# Binder design notes: a PIN domain-containing protein and a 70-residue minibinder

## The target and its site

The target was a bacterial PIN domain-containing protein, possibly one domain of a longer chain. Many PIN domains are enzymes that cut RNA.

Target sequence: MRAVVDTNILVRALIRPQGTVGPVLLHLRRGDYTLLYSDATLEELVVVLHRPRIREKYGLSDEDIRTVVALILLRGEPVTPQVRIRACRDPHDDKFLEVAVSGRADVMVSGDEDLLILSPFQGIPIVSPREFLKMLAAGTEEGKGP

Starting binder: NMKKVLKKLKKKAKNLSPEAQKVMKEILKLADSKYGFFEEEDFEELYERLKSGNSKKFTKRFKKFLKIKQ

Folding the sequences together gives this model.
């Protein structure tokens, strides 16, 4: 499964690994999905994680930030955007759609209503992190035989 | 068993390019992360990707985003 995951979800998964979205990073490590990213989306994540208020409030060390970045570099697939998209109310969010389209994503994951309202975008479903985790659990479920 | 894998990979890393050795060294420090995101097989996969003949872009991206110095 090829997925674009917005920055806020990756941040939340890191700062609250036992929270509801924490499994998003565990599934990435396990290889249950391929994270599609661009230099721009990864740069945004790094910038957000280095904000003093984020680091101080949640006790993020340099090692914590480097660990999640290294995981994305190892398990993710870099995408160079091939299209320019102007669809979001906030133009800074268009880069996630550009990655999703250029990288041929199966799904885009966001909790942002401004992104969710665009679903499906060029045939790509945009789903909540809760729905994404359900999709991943169904794909890894041990069932009965045929 | 993590200690055994890390010891093996530290020895094998000497076979990597100088830039890839720096990347591998920095990533091996992450074995002690409180989040437990890296398992033994992740470190082994990293080595294989850094060893591969098309590893230049992969290695360069690690250096860029982890701010690994030359």
């Amino acid at each position: 499964m090829r997925a674009v995951v917005d920055t806020n979800i990756l941040v939340r998964a890191l700062i609250r690994p036992q929270g509801t979205v924490g499994p998003v990073l565990l599934h990435l490590r396990r290889g249950d999905y391929t994270l599609l990213y661009s230099d721009a989306t990864l740069e945004e994540l790094v910038v957000v994680l280095h904000r003093p208020r984020i680091r101080e409030k949640y006790g993020l060390s340099d090692e914590d930030i480097r660990t999640v970045v290294a995981l994305i570099l190892l398990r993710g697939e870099p995408v160079t955007p091939q299209v320019r998209i102007r669809a979001c109310r906030d133009p800074h969010d268009d880069k996630f759609l550009e990655v999703a389209v250029s990288g041929r994503a199966d799904v885009m994951v966001s909790g942002d209503e401004d992104l969710l309202i665009l679903s499906p975008f060029q045939g790509i479903p945009i789903v909540s992190p809760r729905e994404f985790l359900k999709m991943l659990a169904a794909g890894t479920e041990e069932g009965k035989g045929p | 068993n993590m200690k055994k894998v890390l010891k093996k990979l530290k020895k094998k890393a000497k076979n990597l390019s100088p830039e890839a050795q720096k990347v591998m060294k920095e990533i091996l420090k992450l074995a002690d992360s409180k989040y437990g995101f890296f398992e033994e097989e992740d470190f082994e996969e990293l080595y294989e990707r850094l060893k591969s003949g098309n590893s230049k872009k992969f290695t360069k991206r690690f250096k860029k985003f982890l701010k690994i110095k030359q």

No binding was measured here; every structure and every effect on binding came from computation.

The site lay mostly on target helices. It mixed greasy residues (Leu42, Val69, Ala70, Leu71, Leu73, Leu74) with bases (Arg29, Arg66, Arg75) and acids (Asp39, Glu43, Asp64). The starting binder met it with the end of helix 2, the long loop after it, helix 3 and helix 4. Binder Phe37, Phe38, Phe62 and Phe65 covered greasy ground, while charged side chains paired around them.

## The end of helix 2 and the loop beyond it

The first design combined K34N in the loop, R49K in helix 3 and K67G near the binder's end. Lys34 had formed a salt bridge with the target's Asp64, and the side chain of Arg49 had hydrogen-bonded to the backbone of the target's Leu74. Lys67 had no lasting contact. The design was predicted to weaken binding, so the starting binder remained the working design. Asn34 and Gly67 touched nothing steadily, and Lys49 only grazed Leu74. Binder Ser33 also lost its hydrogen bond to the target's Thr67. The likely reason is that several polar contacts went at once and nothing replaced them.

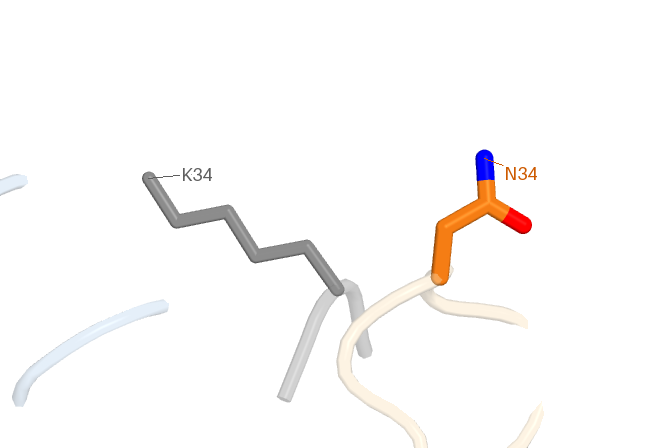
Close-up of K34N, with the old side chain in gray and the new one in orange; the target is blue in these views, but none of its residues is close enough to be drawn. In every panel, a dashed line is a polar contact in that particular model; the text goes by what most predictions agree on, which may be fewer bonds.

The next design carried S33R, K34R and R49I. Ser33, at the end of helix 2, had hydrogen-bonded to and packed against the target's Thr67; Lys34 and Arg49 had the contacts described above. Affinity was expected to be reduced, and the working design stood. Arg33 lay against the target's Glu63, Arg34 found no steady partner despite keeping its positive charge, and Ile49 made only marginal contact with Leu74. Isoleucine's side chain cannot hydrogen-bond, so lost polar contacts probably contributed, though the three changes cannot be separated.

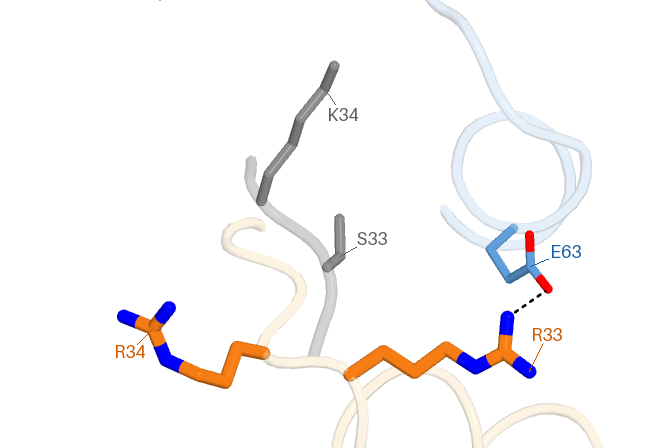
Close-up of K34R and S33R, with the target's Glu63.

K34N then returned, with Y35P beside it and L46G in helix 3. Tyr35 had packed against the target's Leu14, Pro17 and Asp64, and Leu46 against Leu74. Predicted binding was essentially unchanged, and the substitutions were not kept. This time Asn34 hydrogen-bonded to the target's Glu63 and Thr67. Pro35 made no steady contact and Gly46 only a marginal one, while binder Ile27 gained packing on Leu74. The new polar contacts may have offset those that were lost.

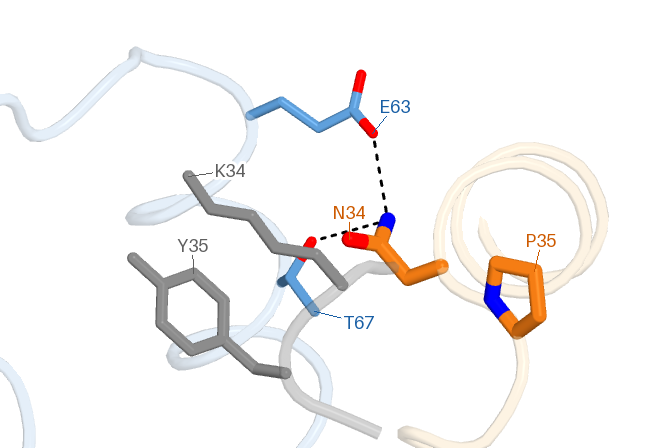
Close-up of K34N and Y35P, with the target's Glu63 and Thr67.

## From the long loop to helix 4

F37M in the loop was joined by R61V and L66K in helix 4. Phe37 had sat among the target's Leu14, Leu25, Thr67 and Leu71. Arg61 had packed on Tyr37, Leu73 and Pro78 and paired with Asp39, while Leu66 had covered Arg66, Val69 and Ala70. The prediction showed no clear change in affinity, so the working design stayed. The binder's pose shifted, however. Met37 now packed on the target's Arg29 and Thr67 and made a backbone hydrogen bond to Arg29; Val61 reached Val46, and Lys66 lost steady contact. With the whole binder resettled, the contacts do not explain the even result.

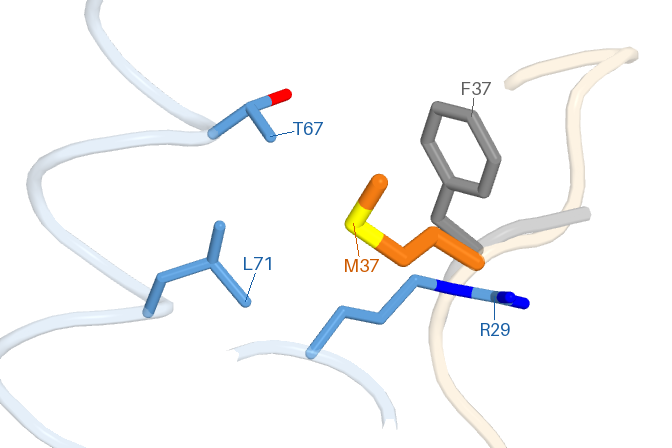
Close-up of F37M, with the target's Arg29, Thr67 and Leu71.

D32E, S33A and Y35P were tested together. Asp32 had only brushed the target's Glu63, whereas Ser33 had held Thr67 and Tyr35 had lain against Leu14, Pro17 and Asp64. Binding was predicted to stay about level, and nothing was carried forward. Glu32 and Pro35 had no lasting contact, and Ala33 grazed Glu63. Meanwhile binder Lys34 gained packing on Glu63 and Thr67, and the backbone of Phe37 hydrogen-bonded to the target's Arg29. Those gains may have compensated for the lost serine and tyrosine contacts.

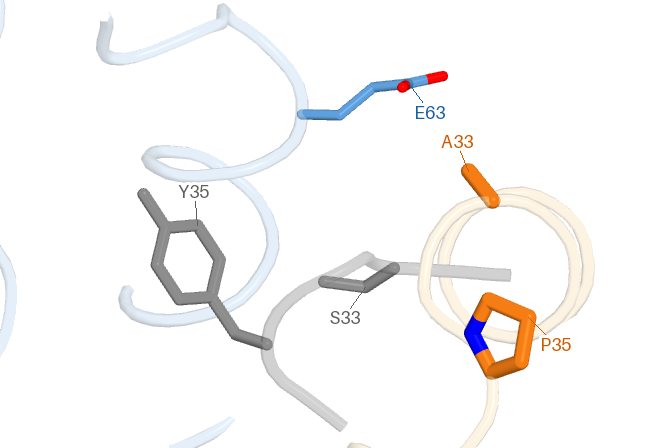
Close-up of Y35P and S33A, with the target's Glu63.

Acidic side chains came next: E26D and D32N in helix 2, and D42F in the loop. Glu26 had formed a salt bridge with the target's Arg66. Asp42 had paired with Arg75 and packed on Leu74, while Asp32 had touched Glu63 only lightly. The design was predicted to weaken binding and was set aside. Asp26 and Asn32 made no steady contact; Phe42 gained packing on Leu71 and kept Leu74, but binder Phe38 lost Leu74. The probable cause is the loss of two salt bridges, since aspartate is shorter than glutamate and phenylalanine carries no charge.

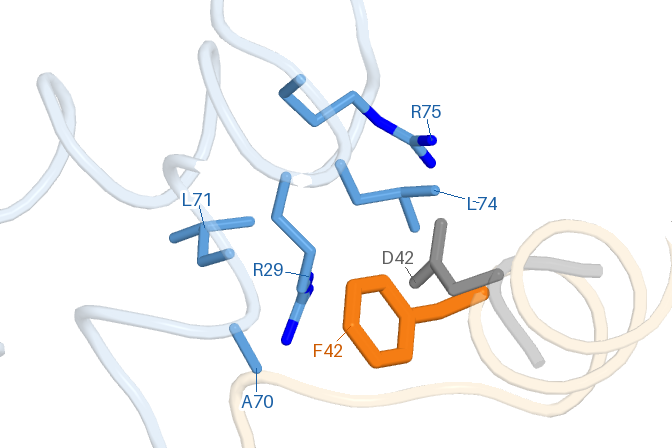
Close-up of D42F, with the target's Arg29, Ala70, Leu71, Leu74 and Arg75.

The following design joined D32E, K34N and R49K. At that point Asp32 still had its light touch on Glu63, Lys34 its salt bridge to Asp64, and Arg49 its hydrogen bond to the backbone of Leu74. A predicted loss of affinity followed, leaving the working design as it was. Asn34 did hydrogen-bond to and pack on the target's Thr67, but Glu32 held nothing and Lys49 barely met Leu74. Ser33 exchanged Thr67 for a hydrogen bond to Glu63. Gains and losses were mixed, and the contacts do not settle the cause.

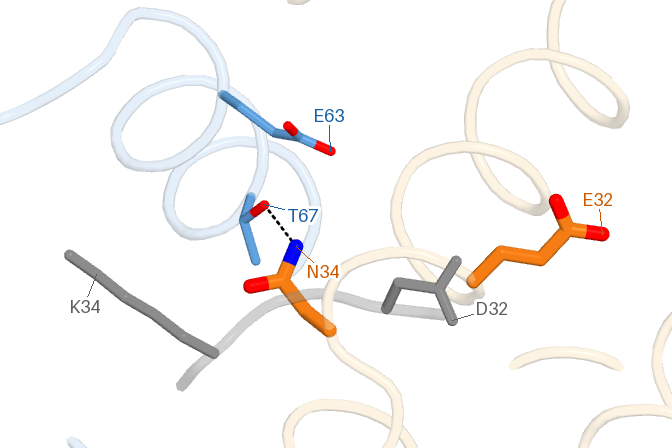
Close-up of K34N and D32E, with the target's Glu63 and Thr67.

Y35P and R49K were then combined with F62S in helix 4. Tyr35 had packed on the target's Leu14, Pro17 and Asp64, Arg49 had hydrogen-bonded to the backbone of Leu74, and Phe62 had covered Ala70, Leu73 and Leu74. This design was predicted to strengthen binding, and all three substitutions entered the working design. Pro35 had no lasting contact, Lys49 packed on Leu74, and Ser62 merely brushed Leu73. Lys34 added packing on Thr67, and the backbone of Phe37 hydrogen-bonded to Arg29. That bond may have helped, but an earlier design had gained it without a predicted benefit, so the improvement remains only partly explained.

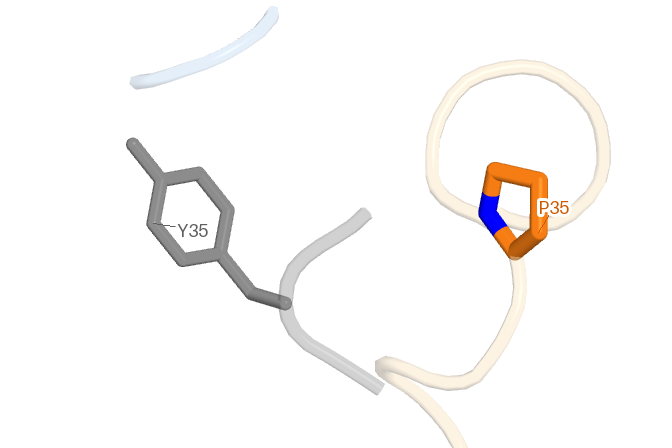
Close-up of Y35P, with no target residue close enough to be drawn.

## The aromatic side chains

K34I, F38L and F65Y changed three residues of the new working design. Lys34 was paired with the target's Asp64 and packed on Thr67. Phe38 lay among Thr67, Ala70, Leu71 and Leu74, and Phe65 against Asp39, Leu42 and Glu43. Binding was predicted to be far weaker, and the substitutions were dropped. Ile34 kept only packing on Asp64, and Leu38 kept Thr67 and Leu71 but lost Ala70 and Leu74. Tyr65 gained hydrogen bonds to Asp39. The smaller Leu38 and uncharged Ile34 probably gave up more than the new hydroxyl returned.

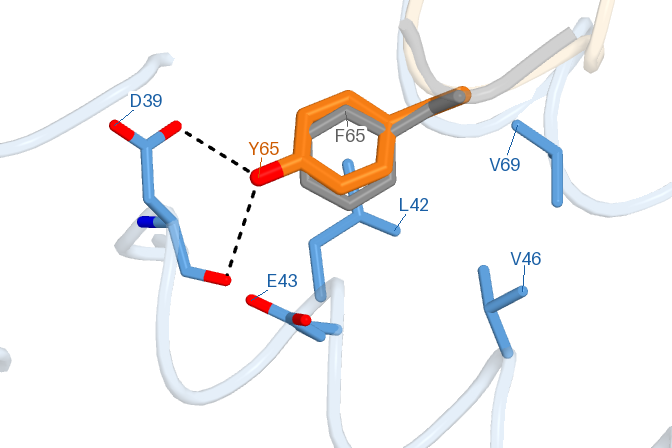
Close-up of F65Y, with the target's Asp39, Leu42, Glu43, Val46 and Val69.

In the next design, S62T and F65Q in helix 4 accompanied K67Q. Ser62 had grazed the target's Leu73 and Lys67 had grazed His50, while Phe65 had packed on Asp39, Leu42 and Glu43. Affinity was expected to be reduced, so the working design held. Thr62 now packed on Leu73 and Gln67 still touched His50 lightly, but Gln65 kept only Leu42. A polar, non-aromatic side chain is a poor substitute for phenylalanine beside leucine, which may account for much of the loss.

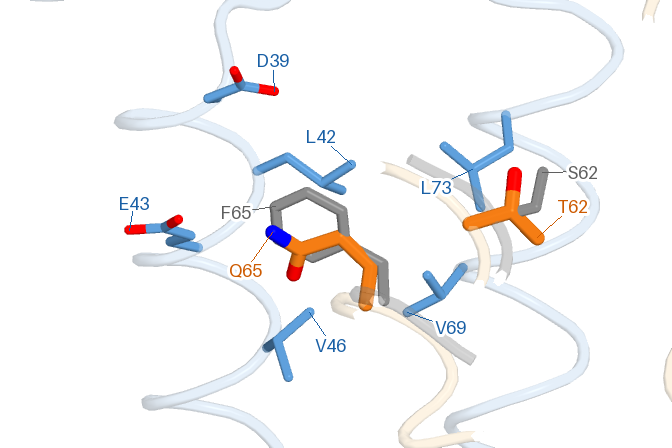
Close-up of F65Q and S62T, with the target's Asp39, Leu42, Glu43, Val46, Val69 and Leu73.

Three aromatic exchanges followed: F37W, F58W and F65Y. Phe37 had packed on the target's Arg29, Thr67 and Leu71, with a backbone hydrogen bond to Arg29. Phe58 had met Leu73, and Phe65 had its usual three neighbors. The prediction was a loss in binding, and none was retained. Trp58 gained a side-chain hydrogen bond to the backbone of Leu73 and packing on Leu74, and Tyr65 gained Val46 and a hydrogen bond to Glu43. Trp37 kept its packing but lost the backbone bond to Arg29. Its greater bulk may have disturbed the loop there.

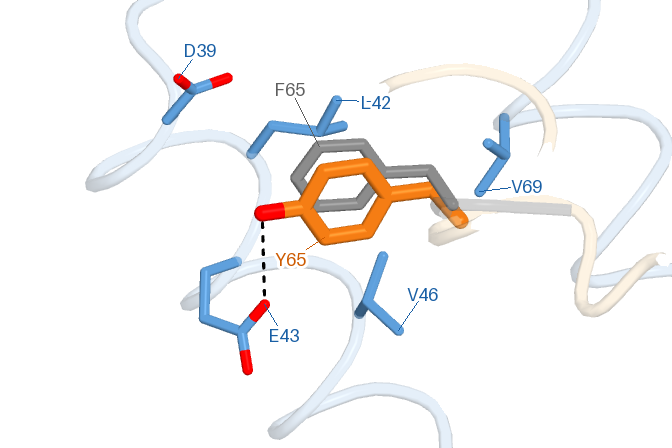
Close-up of F65Y, with the target's Asp39, Leu42, Glu43, Val46 and Val69.

## Helix 2 and the loop's polar contacts

I27L, S33A and L46A altered the greasy edge near the target's Leu74. Ile27 had no steady contact, Ser33 only brushed Glu63, and Leu46 packed on Leu74. Predicted affinity was roughly unchanged, and the working design was not altered. Leu27 lightly touched Ala70 and Leu74, Ala33 still grazed Glu63, and Ala46 retained only a trace of contact with Leu74. Lys49 lost its packing on Leu74 while Asp42 gained some, an exchange that may have kept the balance.

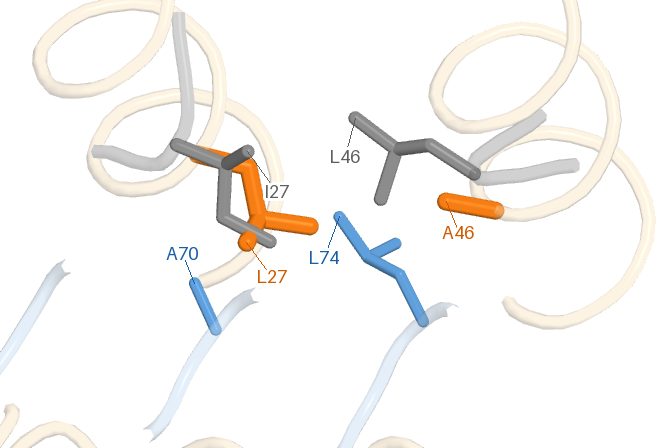
Close-up of I27L and L46A, with the target's Ala70 and Leu74.

I27T was next combined with G36S and F37W. Ile27 lacked lasting contact, but Gly36 and Phe37 each made a backbone hydrogen bond to the target's Arg29, and Phe37 also packed on Arg29, Thr67 and Leu71. The design was predicted to weaken binding severely and was discarded. Thr27 gained nothing, Ser36 only grazed Arg29, and Trp37 kept its packing without the backbone bond. The salt bridges from Glu26 to Arg66 and from Lys34 to Asp64 also vanished. So many polar losses together plausibly explain the size of the drop.

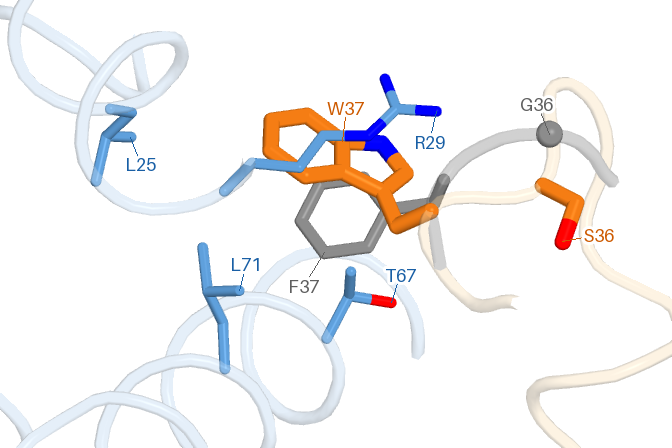
Close-up of F37W and G36S, with the target's Leu25, Arg29, Thr67 and Leu71.

K34N appeared again, now with E39S and E45G in the loop. Lys34 had paired with the target's Asp64 and packed on Asp64 and Thr67. Glu39 had only skimmed Arg29, and Glu45 only Leu74. A predicted gain in binding made this the working design, with K34N, E39S and E45G added to Y35P, R49K and F62S. Asn34 hydrogen-bonded to Glu63 and Thr67, Ser39 hydrogen-bonded to Arg75, and Gly45 made no steady contact. Ile27 also packed on Leu74. The new hydrogen bonds may have outweighed the lost lysine salt bridge, though no single substitution can be credited.

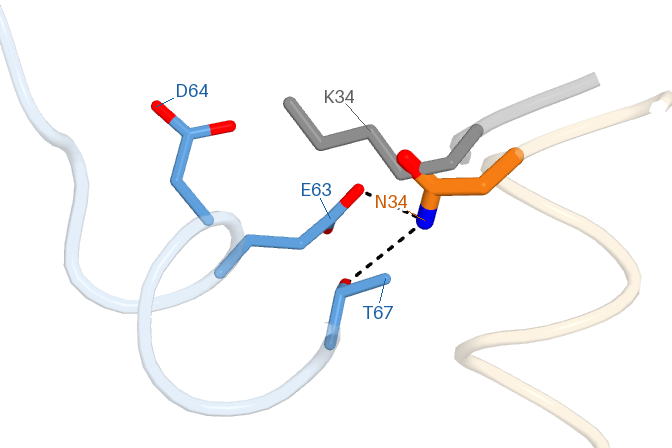
Close-up of K34N, with the target's Glu63, Asp64 and Thr67.

## The charged edge and helix 4

K7A in helix 1, E44I in the loop and K64R in helix 4 formed the next design. Lys7 and Glu44 had no steady contact, and Lys64 only grazed the target's Glu43. Binding was predicted to remain about the same, so these changes were left out. Ala7 and Ile44 stayed clear of the target, while Arg64 formed salt bridges with Asp39 and Glu43. Charge pairs exposed to water often add little, which may be why these brought no clear benefit.

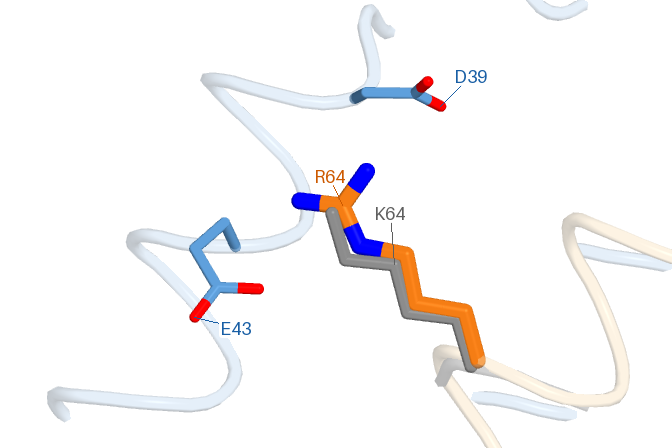
Close-up of K64R, with the target's Asp39 and Glu43.

F37I, D42L and K67Y followed. Phe37 had its packing on the target's Arg29, Thr67 and Leu71 and its backbone bond to Arg29. Asp42 packed on Leu74 and Arg75 and paired with Arg75, and Lys67 skimmed His50. This design was expected to reduce affinity, and the working design remained in place. Ile37 lost Leu71 and the backbone bond, and Leu42 kept its packing but not its salt bridge. Tyr67 gained packing on Val46 and His50. Leucine cannot answer arginine's charge, so the missing pair at Arg75 is one likely cause.

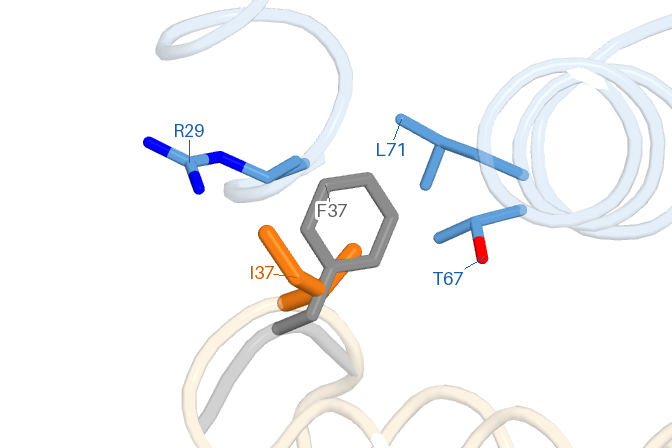
Close-up of F37I, with the target's Arg29, Thr67 and Leu71.

E26Q and L30T in helix 2 were joined by F65L in helix 4. Glu26 had its salt bridge with the target's Arg66, Leu30 packed on Glu63 and Arg66, and Phe65 lay on Asp39, Leu42 and Glu43. A large loss of binding was predicted, and the substitutions were rejected. Gln26 merely packed on Arg66, Thr30 moved to Thr67, and Leu65 met Leu42, Glu43 and Val46. Binder Glu41 also lost its salt bridge with Arg75. The loss of charge pairing probably mattered, but the separate contributions are unresolved.

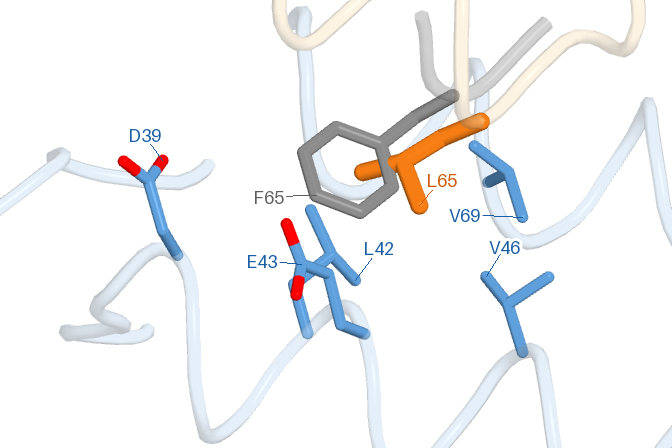
Close-up of F65L, with the target's Asp39, Leu42, Glu43, Val46 and Val69.

The best design overall was therefore the one carrying K34N, Y35P, E39S, E45G, R49K and F62S. It was predicted to bind far more strongly than the starting binder.

Final binder: NMKKVLKKLKKKAKNLSPEAQKVMKEILKLADSNPGFFSEEDFEGLYEKLKSGNSKKFTKRSKKFLKIKQ

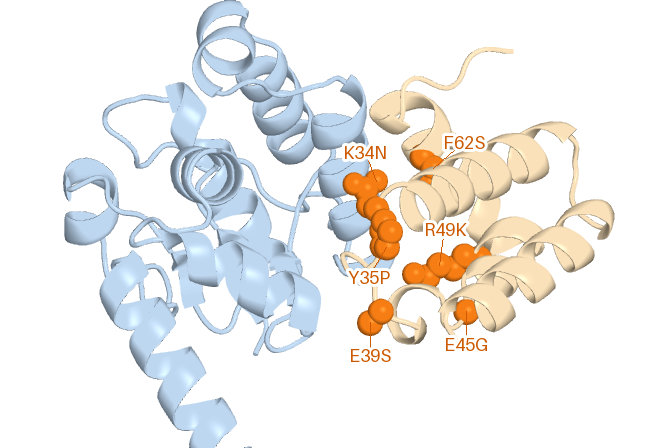
The whole final complex, with the target in pale blue, the binder in pale orange, and the side chains that differ from the start as orange spheres.

## What this target wants from a binder

The predictions favor acids facing the target's arginines. Position 26 appears to need glutamate for Arg66: both the shorter aspartate and the neutral glutamine came in weaker designs. Position 42 favors aspartate for Arg75, since phenylalanine and leucine kept greasy contact there but lost the charge pair.

The greasy core favors phenylalanine at 37, 38 and 65. At 65, tyrosine, glutamine and leucine all appeared in weaker designs, even when tyrosine added hydrogen bonds. At 37, tryptophan and isoleucine did no better, while methionine came out level only in a shifted pose. The evidence at 38 is a single leucine trial. Leu46 packs on Leu74, yet glycine and alanine there brought no clear penalty.

The loop favors small or polar residues in places: asparagine at 34, proline at 35 and serine at 39, with Gly36 left to bond to Arg29 through its backbone. Asn34 is sensitive to context, having appeared in weaker, level and stronger designs. Lysine at 49 and serine at 62 belong to the best design, but their separate effects are unknown.

What the predictions advise against is trading a charge pair for greasy contact alone, enlarging Phe37, or assuming that more contacts mean tighter binding. Because substitutions were always made together, each of these lessons remains a lead to test one residue at a time.